User: My target is a DUF4304 domain-containing protein from Streptococcus suis, possibly just one domain of it. Where does my 90-residue minibinder sit on it?

Target: MESKEFKKIVSEVLLQNGFTIKHRKYCLEDDSLIVFINFQKSNFSNSYYINYYFMIKSLHSKIQKLVIKDKDFEGRIHHYTLSGKTSGDFNLDEVYHEDIKYSIQKGIDKKLNQHLMKE

Starting binder: MSKDDDDDDEEFNEKELKYFKEIMEIFRKKAKKKGLSDSEAYERQKKFLKSLAEDSMDKKQKKLAKKLEKKFKKLKKEGKFGKILFSDDN

Computed backbone of the complex, before any changes:
Amino acid sequence: MESKEFKKIVSEVLLQNGFTIKHRKYCLEDDSLIVFINFQKSNFSNSYYINYYFMIKSLHSKIQKLVIKDKDFEGRIHHYTLSGKTSGDFNLDEVYHEDIKYSIQKGIDKKLNQHLMKE
Amino acid sequence: MSKDDDDDDEEFNEKELKYFKEIMEIFRKKAKKKGLSDSEAYERQKKFLKSLAEDSMDKKQKKLAKKLEKKFKKLKKEGKFGKILFSDDN
């Protein structure tokens, strides 16, 4: 799978789940928290890691840029196949469209939406 | 004999105390908005802290999350979690 196609699939799921684009980052936000997404290319294989970063709004006087070094907390959306396999990376030589969608949706539901004030 | 082991009775430094207070405030607001019981708010907070410990590549975050989880578990066991969560005291 090409990097552009992979990012498009991830983007579509993020946008369908209320993420917006702020400062060139996919962001989800409530009264207390901002979460933003980073695509990390692996140095070891044809893989991406999908990282998320929380910023607690009350600890940051002005948020003009979303940069990783300013994070309060971090995490990673894992790759879950429908066959039940789990990994930390999305290997583009092995990924399927439906497994990507499933993985990102599950990550949003389990790790992001459950902790934000959004349903 | 390993439950409620307070042998680490770790004091929170200024930064850790700040995160303790902010995380309590986040879940206080969530509990009020959604009408959660103290048990439901505790379980949501526990899941959040477990996620921070499990999914982080940062050793400092893992340590902080485990330290916070231990502290909130102690407060829940002592019956103090709901009192602190729904108190208007800072």

Model: The site includes the target's strand residues Leu33, Phe54, Ile56 and Asp72 through Arg76, along with helical Ser58, Leu59 and His115. The binder meets it with three helices and a loop. All structures and binding outcomes here are computed estimates, untested by experiment.

User: Would a binder with p.Tyr19His and p.Met57Lys bind less well than the starting design?

Model: Yes, it is predicted to bind less well. In helix 1, Tyr19 lies against target Ile56, Leu59, Asp72 and Phe73 and hydrogen-bonds to Asp72; the smaller histidine keeps only Leu59 and Phe73. In the loop, Lys57 loses a backbone hydrogen bond to target Glu74 and puts positive charge near target Arg76. Either mutation could be responsible.

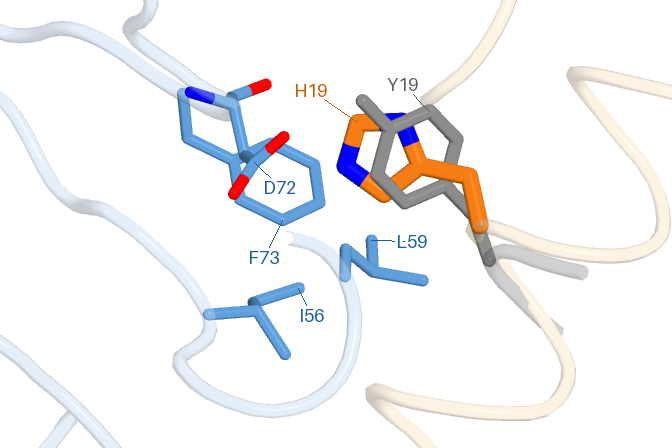
Position 19 in p.Tyr19His, old side chain gray and new orange, with target Ile56, Leu59, Asp72 and Phe73 in blue. Here and below, any dashes link polar atoms that lie close in one sampled model; the text follows the consensus of the predictions, so the two can differ.

User: Should I expect p.Glu22Asp with p.Ile26Phe to boost binding?

Model: No, expect a steep decline. In helix 1, Glu22 touches target Ile56 and Leu59 and hydrogen-bonds to Ser58, while Ile26 rests on target Leu33 and Ile56. The variant cannot be placed reliably, so there are no new contacts to explain the decline.

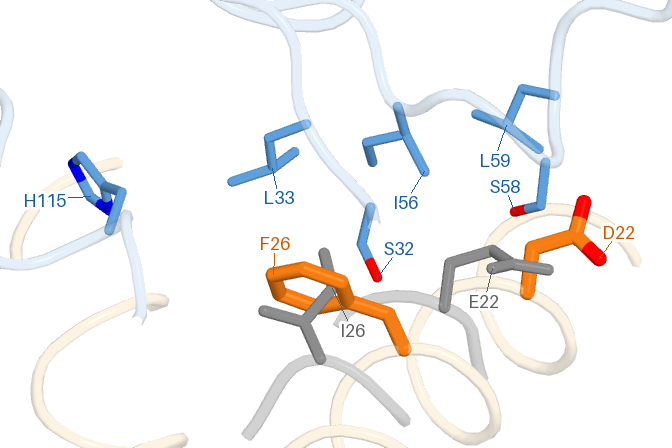
Mutations p.Glu22Asp and p.Ile26Phe, with target Leu33, Ile56, Ser58 and Leu59.

User: Is binding worse or better with p.Lys29Arg?

Model: Neither; predicted binding is about unchanged. Lys29 in helix 1 grazes target Ser32, and arginine hydrogen-bonds to it without evident benefit. The starting design remains the current lead.

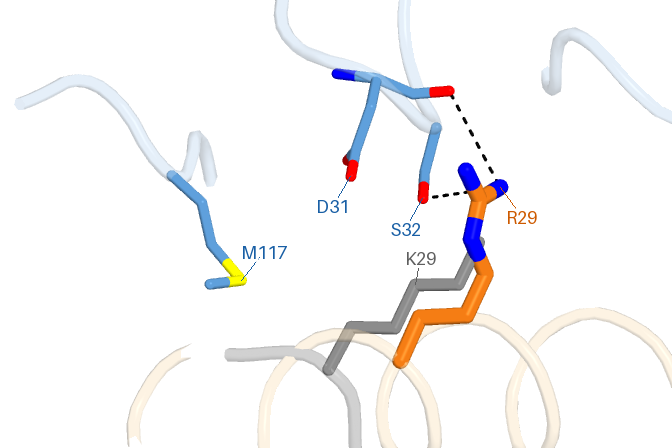
Mutation p.Lys29Arg, with target Asp31, Ser32 and Met117.

User: I need a binder at least as good as the current lead. Does p.Ser56Asp clear that bar?

Model: Yes, it is predicted to surpass it, and becomes the current lead. Loop residue Ser56 hydrogen-bonds to target Glu74, whereas aspartate has no lasting target contact. Elsewhere, binder Ile26, Phe48 and Met57 gain packing against target Ser32, Phe73 and Glu74, respectively. The benefit may therefore be indirect, perhaps through the loop's shape.

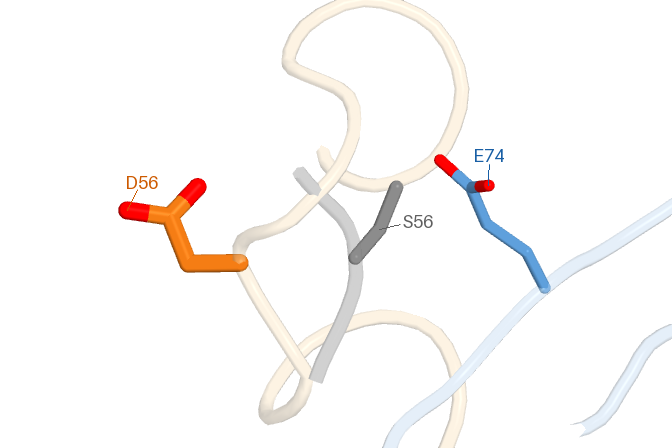
Mutation p.Ser56Asp, with target Glu74.

User: What happens if we go with p.Lys30Arg and p.Met57Gln?

Model: Predicted binding hardly moves, so neither is kept. In helix 1, Arg30 retains lysine's salt bridge to target Asp30 and hydrogen bond to the His115 backbone, adding contact with Leu116 and Met117. Gln57 only skims target Glu74, Gly75 and Arg76, where methionine packs. The effects might cancel.

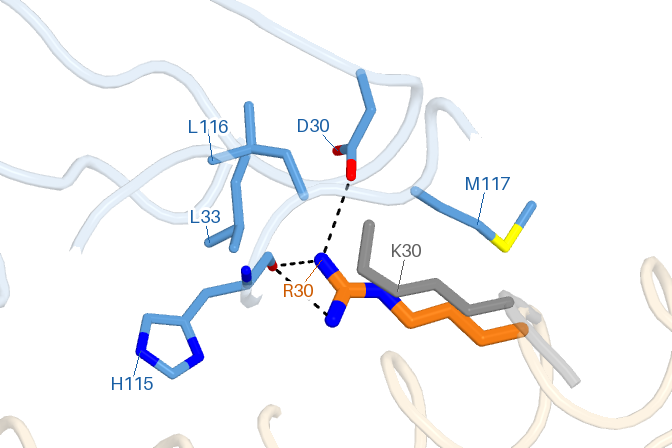
Mutation p.Lys30Arg, with target Asp30, His115, Leu116 and Met117.

User: Would p.Glu22Arg with p.Lys33Glu bind less well than the current lead?

Model: Yes, far less well, by prediction. Arg22 still touches target Ile56 and Leu59 but loses the hydrogen bond to Ser58. Further along helix 1, Glu33 replaces a salt bridge to target Asp31 with a like-charge pairing. Repulsion plausibly contributes, though this trial doesn't isolate it.

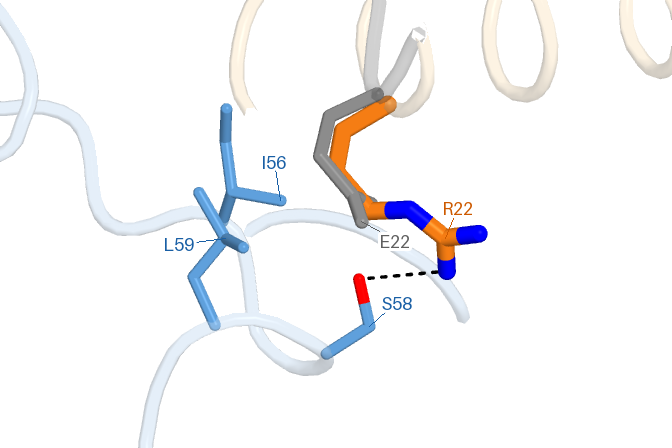
Mutation p.Glu22Arg, with target Ile56, Ser58 and Leu59.

User: Should I expect p.Lys47Ser to boost binding?

Model: No, expect no change. Lysine and serine at this helix 2 position both merely brush target Gln114 and His115, suggesting a peripheral role.

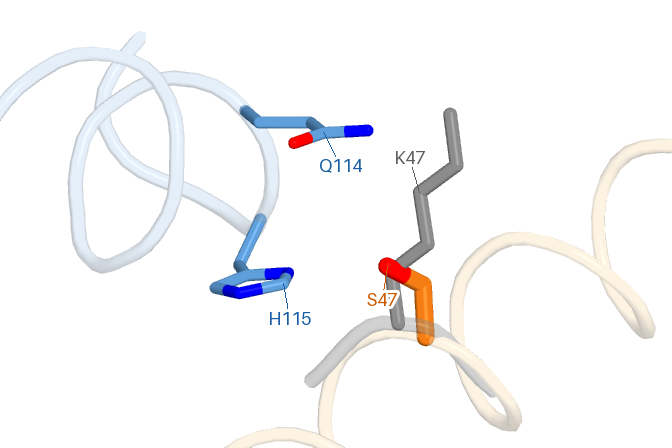
Mutation p.Lys47Ser, with target Gln114 and His115.

User: Is binding worse or better with p.Ile26Trp and p.Lys47His?

Model: Worse, in the prediction. Trp26 gains a hydrogen bond to target Asp30 and contact with His115, but gives up isoleucine's packing against Ile56. His47 adds a hydrogen bond to target Gln114. The new bonds may not compensate for a poorer hydrophobic fit.

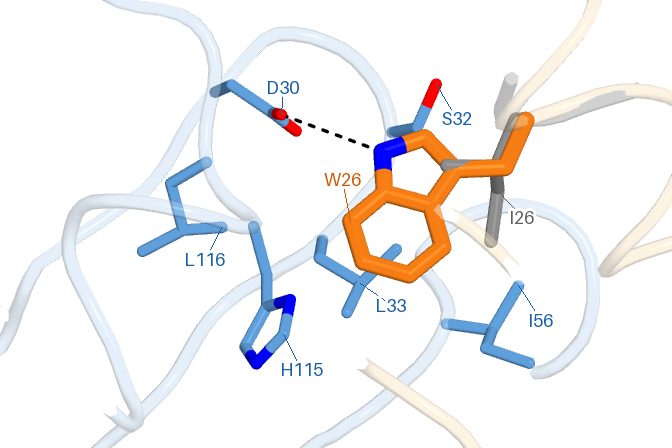
Mutation p.Ile26Trp, with target Asp30, Leu33, Ile56 and His115.

User: Does a variant with p.Arg44Asn and p.Phe48Asn at least match the current lead?

Model: No, it is predicted to fall far short. In helix 2, Arg44 has only glancing target contacts and Asn44 none that persist. Phe48 nestles against target Phe54, Phe73 and His115; asparagine loses both phenylalanines and hydrogen-bonds to Gln114. Lost aromatic packing seems the likelier cause.

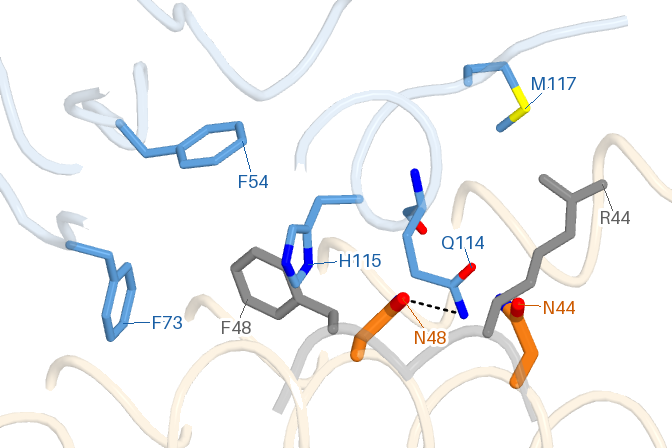
Mutations p.Arg44Asn and p.Phe48Asn, with target Phe54, Phe73, Gln114 and His115.

User: What happens with p.Lys30Met and p.Lys47Gln?

Model: Nothing really; computed binding is roughly unchanged, and the current lead stays. Neither new side chain holds a target contact, so Lys30's links to target Asp30 and His115 disappear. They may be dispensable, or offset by new packing of binder Ser51 on target Lys111 and binder Leu52 on target Phe54.

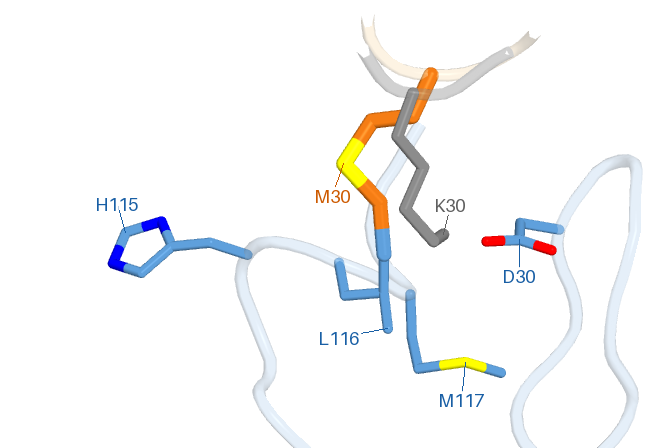
Mutation p.Lys30Met, with target Asp30 and His115.

User: Would p.Glu22Ala with p.Met57Arg bind less well?

Model: No, it is predicted to bind better, and both mutations join the current lead. Ala22 keeps the packing against target Ile56 and Leu59 without the Ser58 hydrogen bond. Where methionine only packs, Arg57 forms a salt bridge with target Glu74 and a hydrogen bond to the Gly75 backbone, despite lying against positive Arg76. These bonds may help, but neither mutation is tested alone.

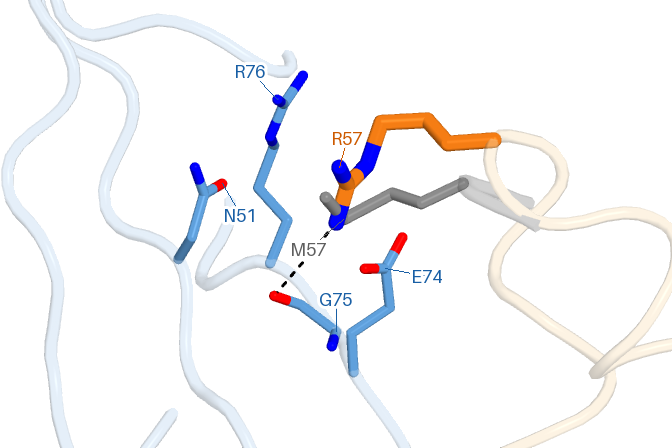
Mutation p.Met57Arg, with target Glu74, Gly75 and Arg76.

User: Should I expect a boost from p.Ser51Asn?

Model: No, expect about the same binding. Ser51 in helix 2 scarcely reaches target Tyr52 and His115. Asparagine hydrogen-bonds to the target's Lys110 backbone and touches Lys111, with no apparent payoff.

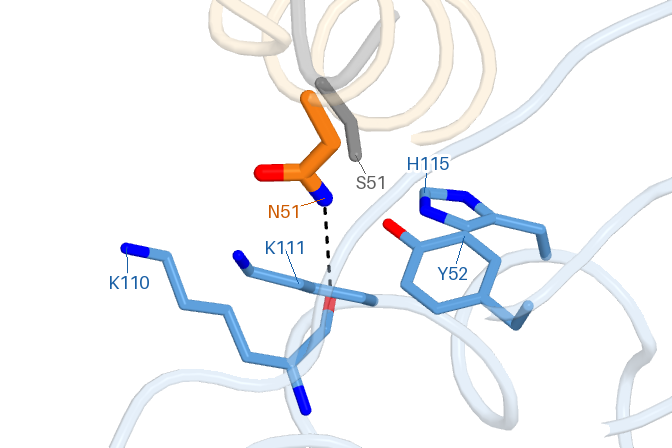
Mutation p.Ser51Asn, with target Tyr52, Lys110, Lys111 and His115.

User: Is binding worse or better with p.Phe48Tyr and p.Leu52Val?

Model: Predicted binding is worse. Tyr48 keeps target Phe54 but loses Phe73 and His115, while Val52 in helix 2 touches target Phe73 as leucine does. The added hydroxyl may suit this aromatic patch poorly, although the shorter valine could also matter.

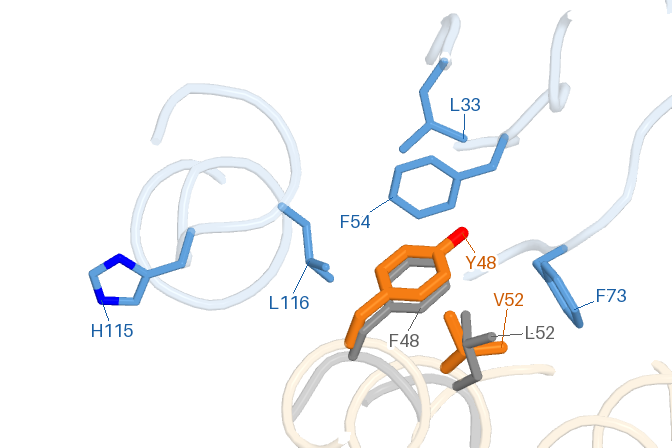
Mutations p.Phe48Tyr and p.Leu52Val, with target Phe54, Phe73 and His115.

User: Is p.Lys33Arg at least as good as the current lead?

Model: Yes, it is predicted to match it, without replacing it. Lys33 now forms salt bridges with target Asp31 and Glu119. Arginine keeps the positive charge and the Asp31 bridge, which appears sufficient.

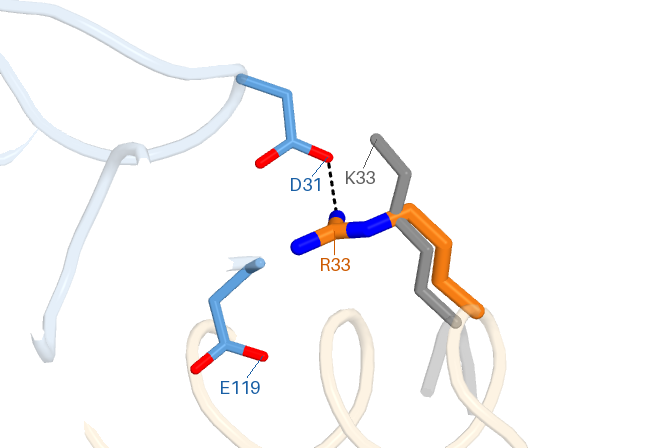
Mutation p.Lys33Arg, with target Asp31 and Glu119.

User: What happens if we go with p.Tyr19Phe and p.Lys34Arg?

Model: Modelled binding gets weaker. Lacking the hydroxyl, Phe19 keeps target Ile56 and Phe73 but loses Leu59 and the hydrogen bond to Asp72. In helix 1, Arg34 trades contact with target Met117 for a salt bridge to Glu119 and a hydrogen bond to the Lys118 backbone. Both replacements of binder Tyr19 lose the same hydrogen bond, suggesting it matters, though neither comes alone.

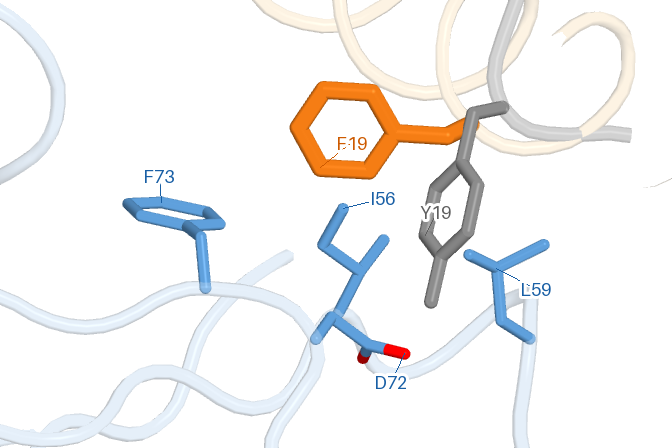
Mutation p.Tyr19Phe, with target Ile56, Leu59, Asp72 and Phe73.

User: Would p.Ala22Leu with p.Ile23Glu bind less well?

Model: Yes, a large loss is predicted. Leu22 touches target Ile56 and Leu59, as alanine does. Its neighbour Glu23 gives up isoleucine's packing against target Phe73 and hydrogen-bonds to His115. A charge beside this hydrophobic patch is probably costly, and leucine's bulk may contribute.

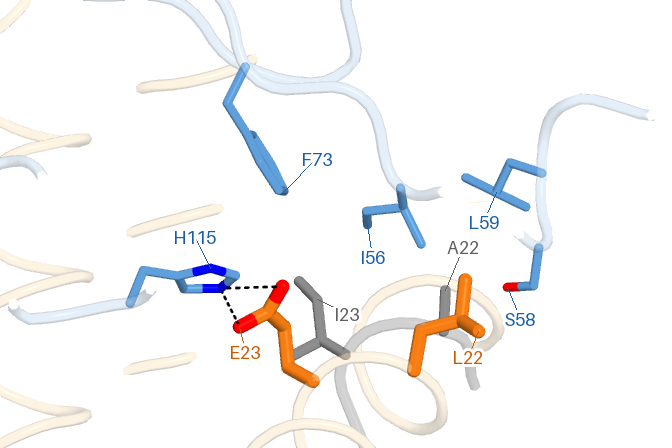
Mutations p.Ala22Leu and p.Ile23Glu, with target Ile56, Leu59, Phe73 and His115.

User: Which design comes out best, and what does this target want?

Model: The best carries p.Glu22Ala, p.Ser56Asp and p.Met57Arg. It is predicted to bind better than the start, with a confidently modelled interface.

Final binder: MSKDDDDDDEEFNEKELKYFKAIMEIFRKKAKKKGLSDSEAYERQKKFLKSLAEDDRDKKQKKLAKKLEKKFKKLKKEGKFGKILFSDDN

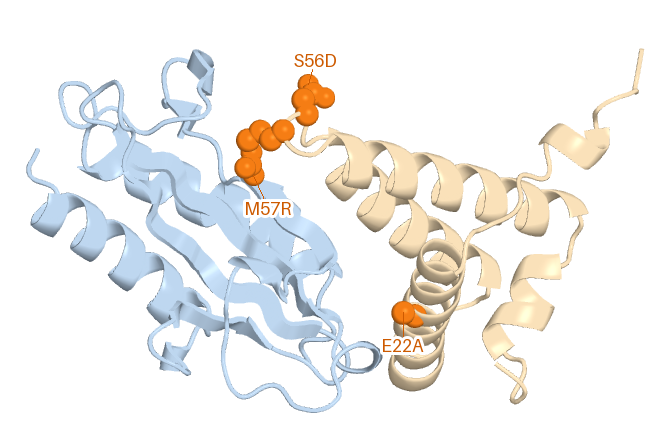
The final complex, target pale blue and binder pale orange, with the side chains from p.Glu22Ala, p.Ser56Asp and p.Met57Arg as orange spheres.

The predictions favor a hydrophobic core of binder Tyr19, Ile23, Ile26, Phe48 and Leu52 over target Leu33, Phe54, Ile56, Leu59 and Phe73, with the tyrosine hydroxyl reaching target Asp72. Around it, they favor binder Asp56, a small Ala22 together with Arg57 facing target Glu74, and a positive residue at 33 near target Asp31. Binder positions 29, 30, 47 and 51 look tolerant, and extra hydrogen bonds there bring no evident gain.

The cautions are less certain because they come from paired mutations. The predictions argue against bulky aromatics at binder position 26, polar groups at 23 or 48, negative charge at 33, aspartate, arginine or leucine at 22, and giving up the tyrosine at 19.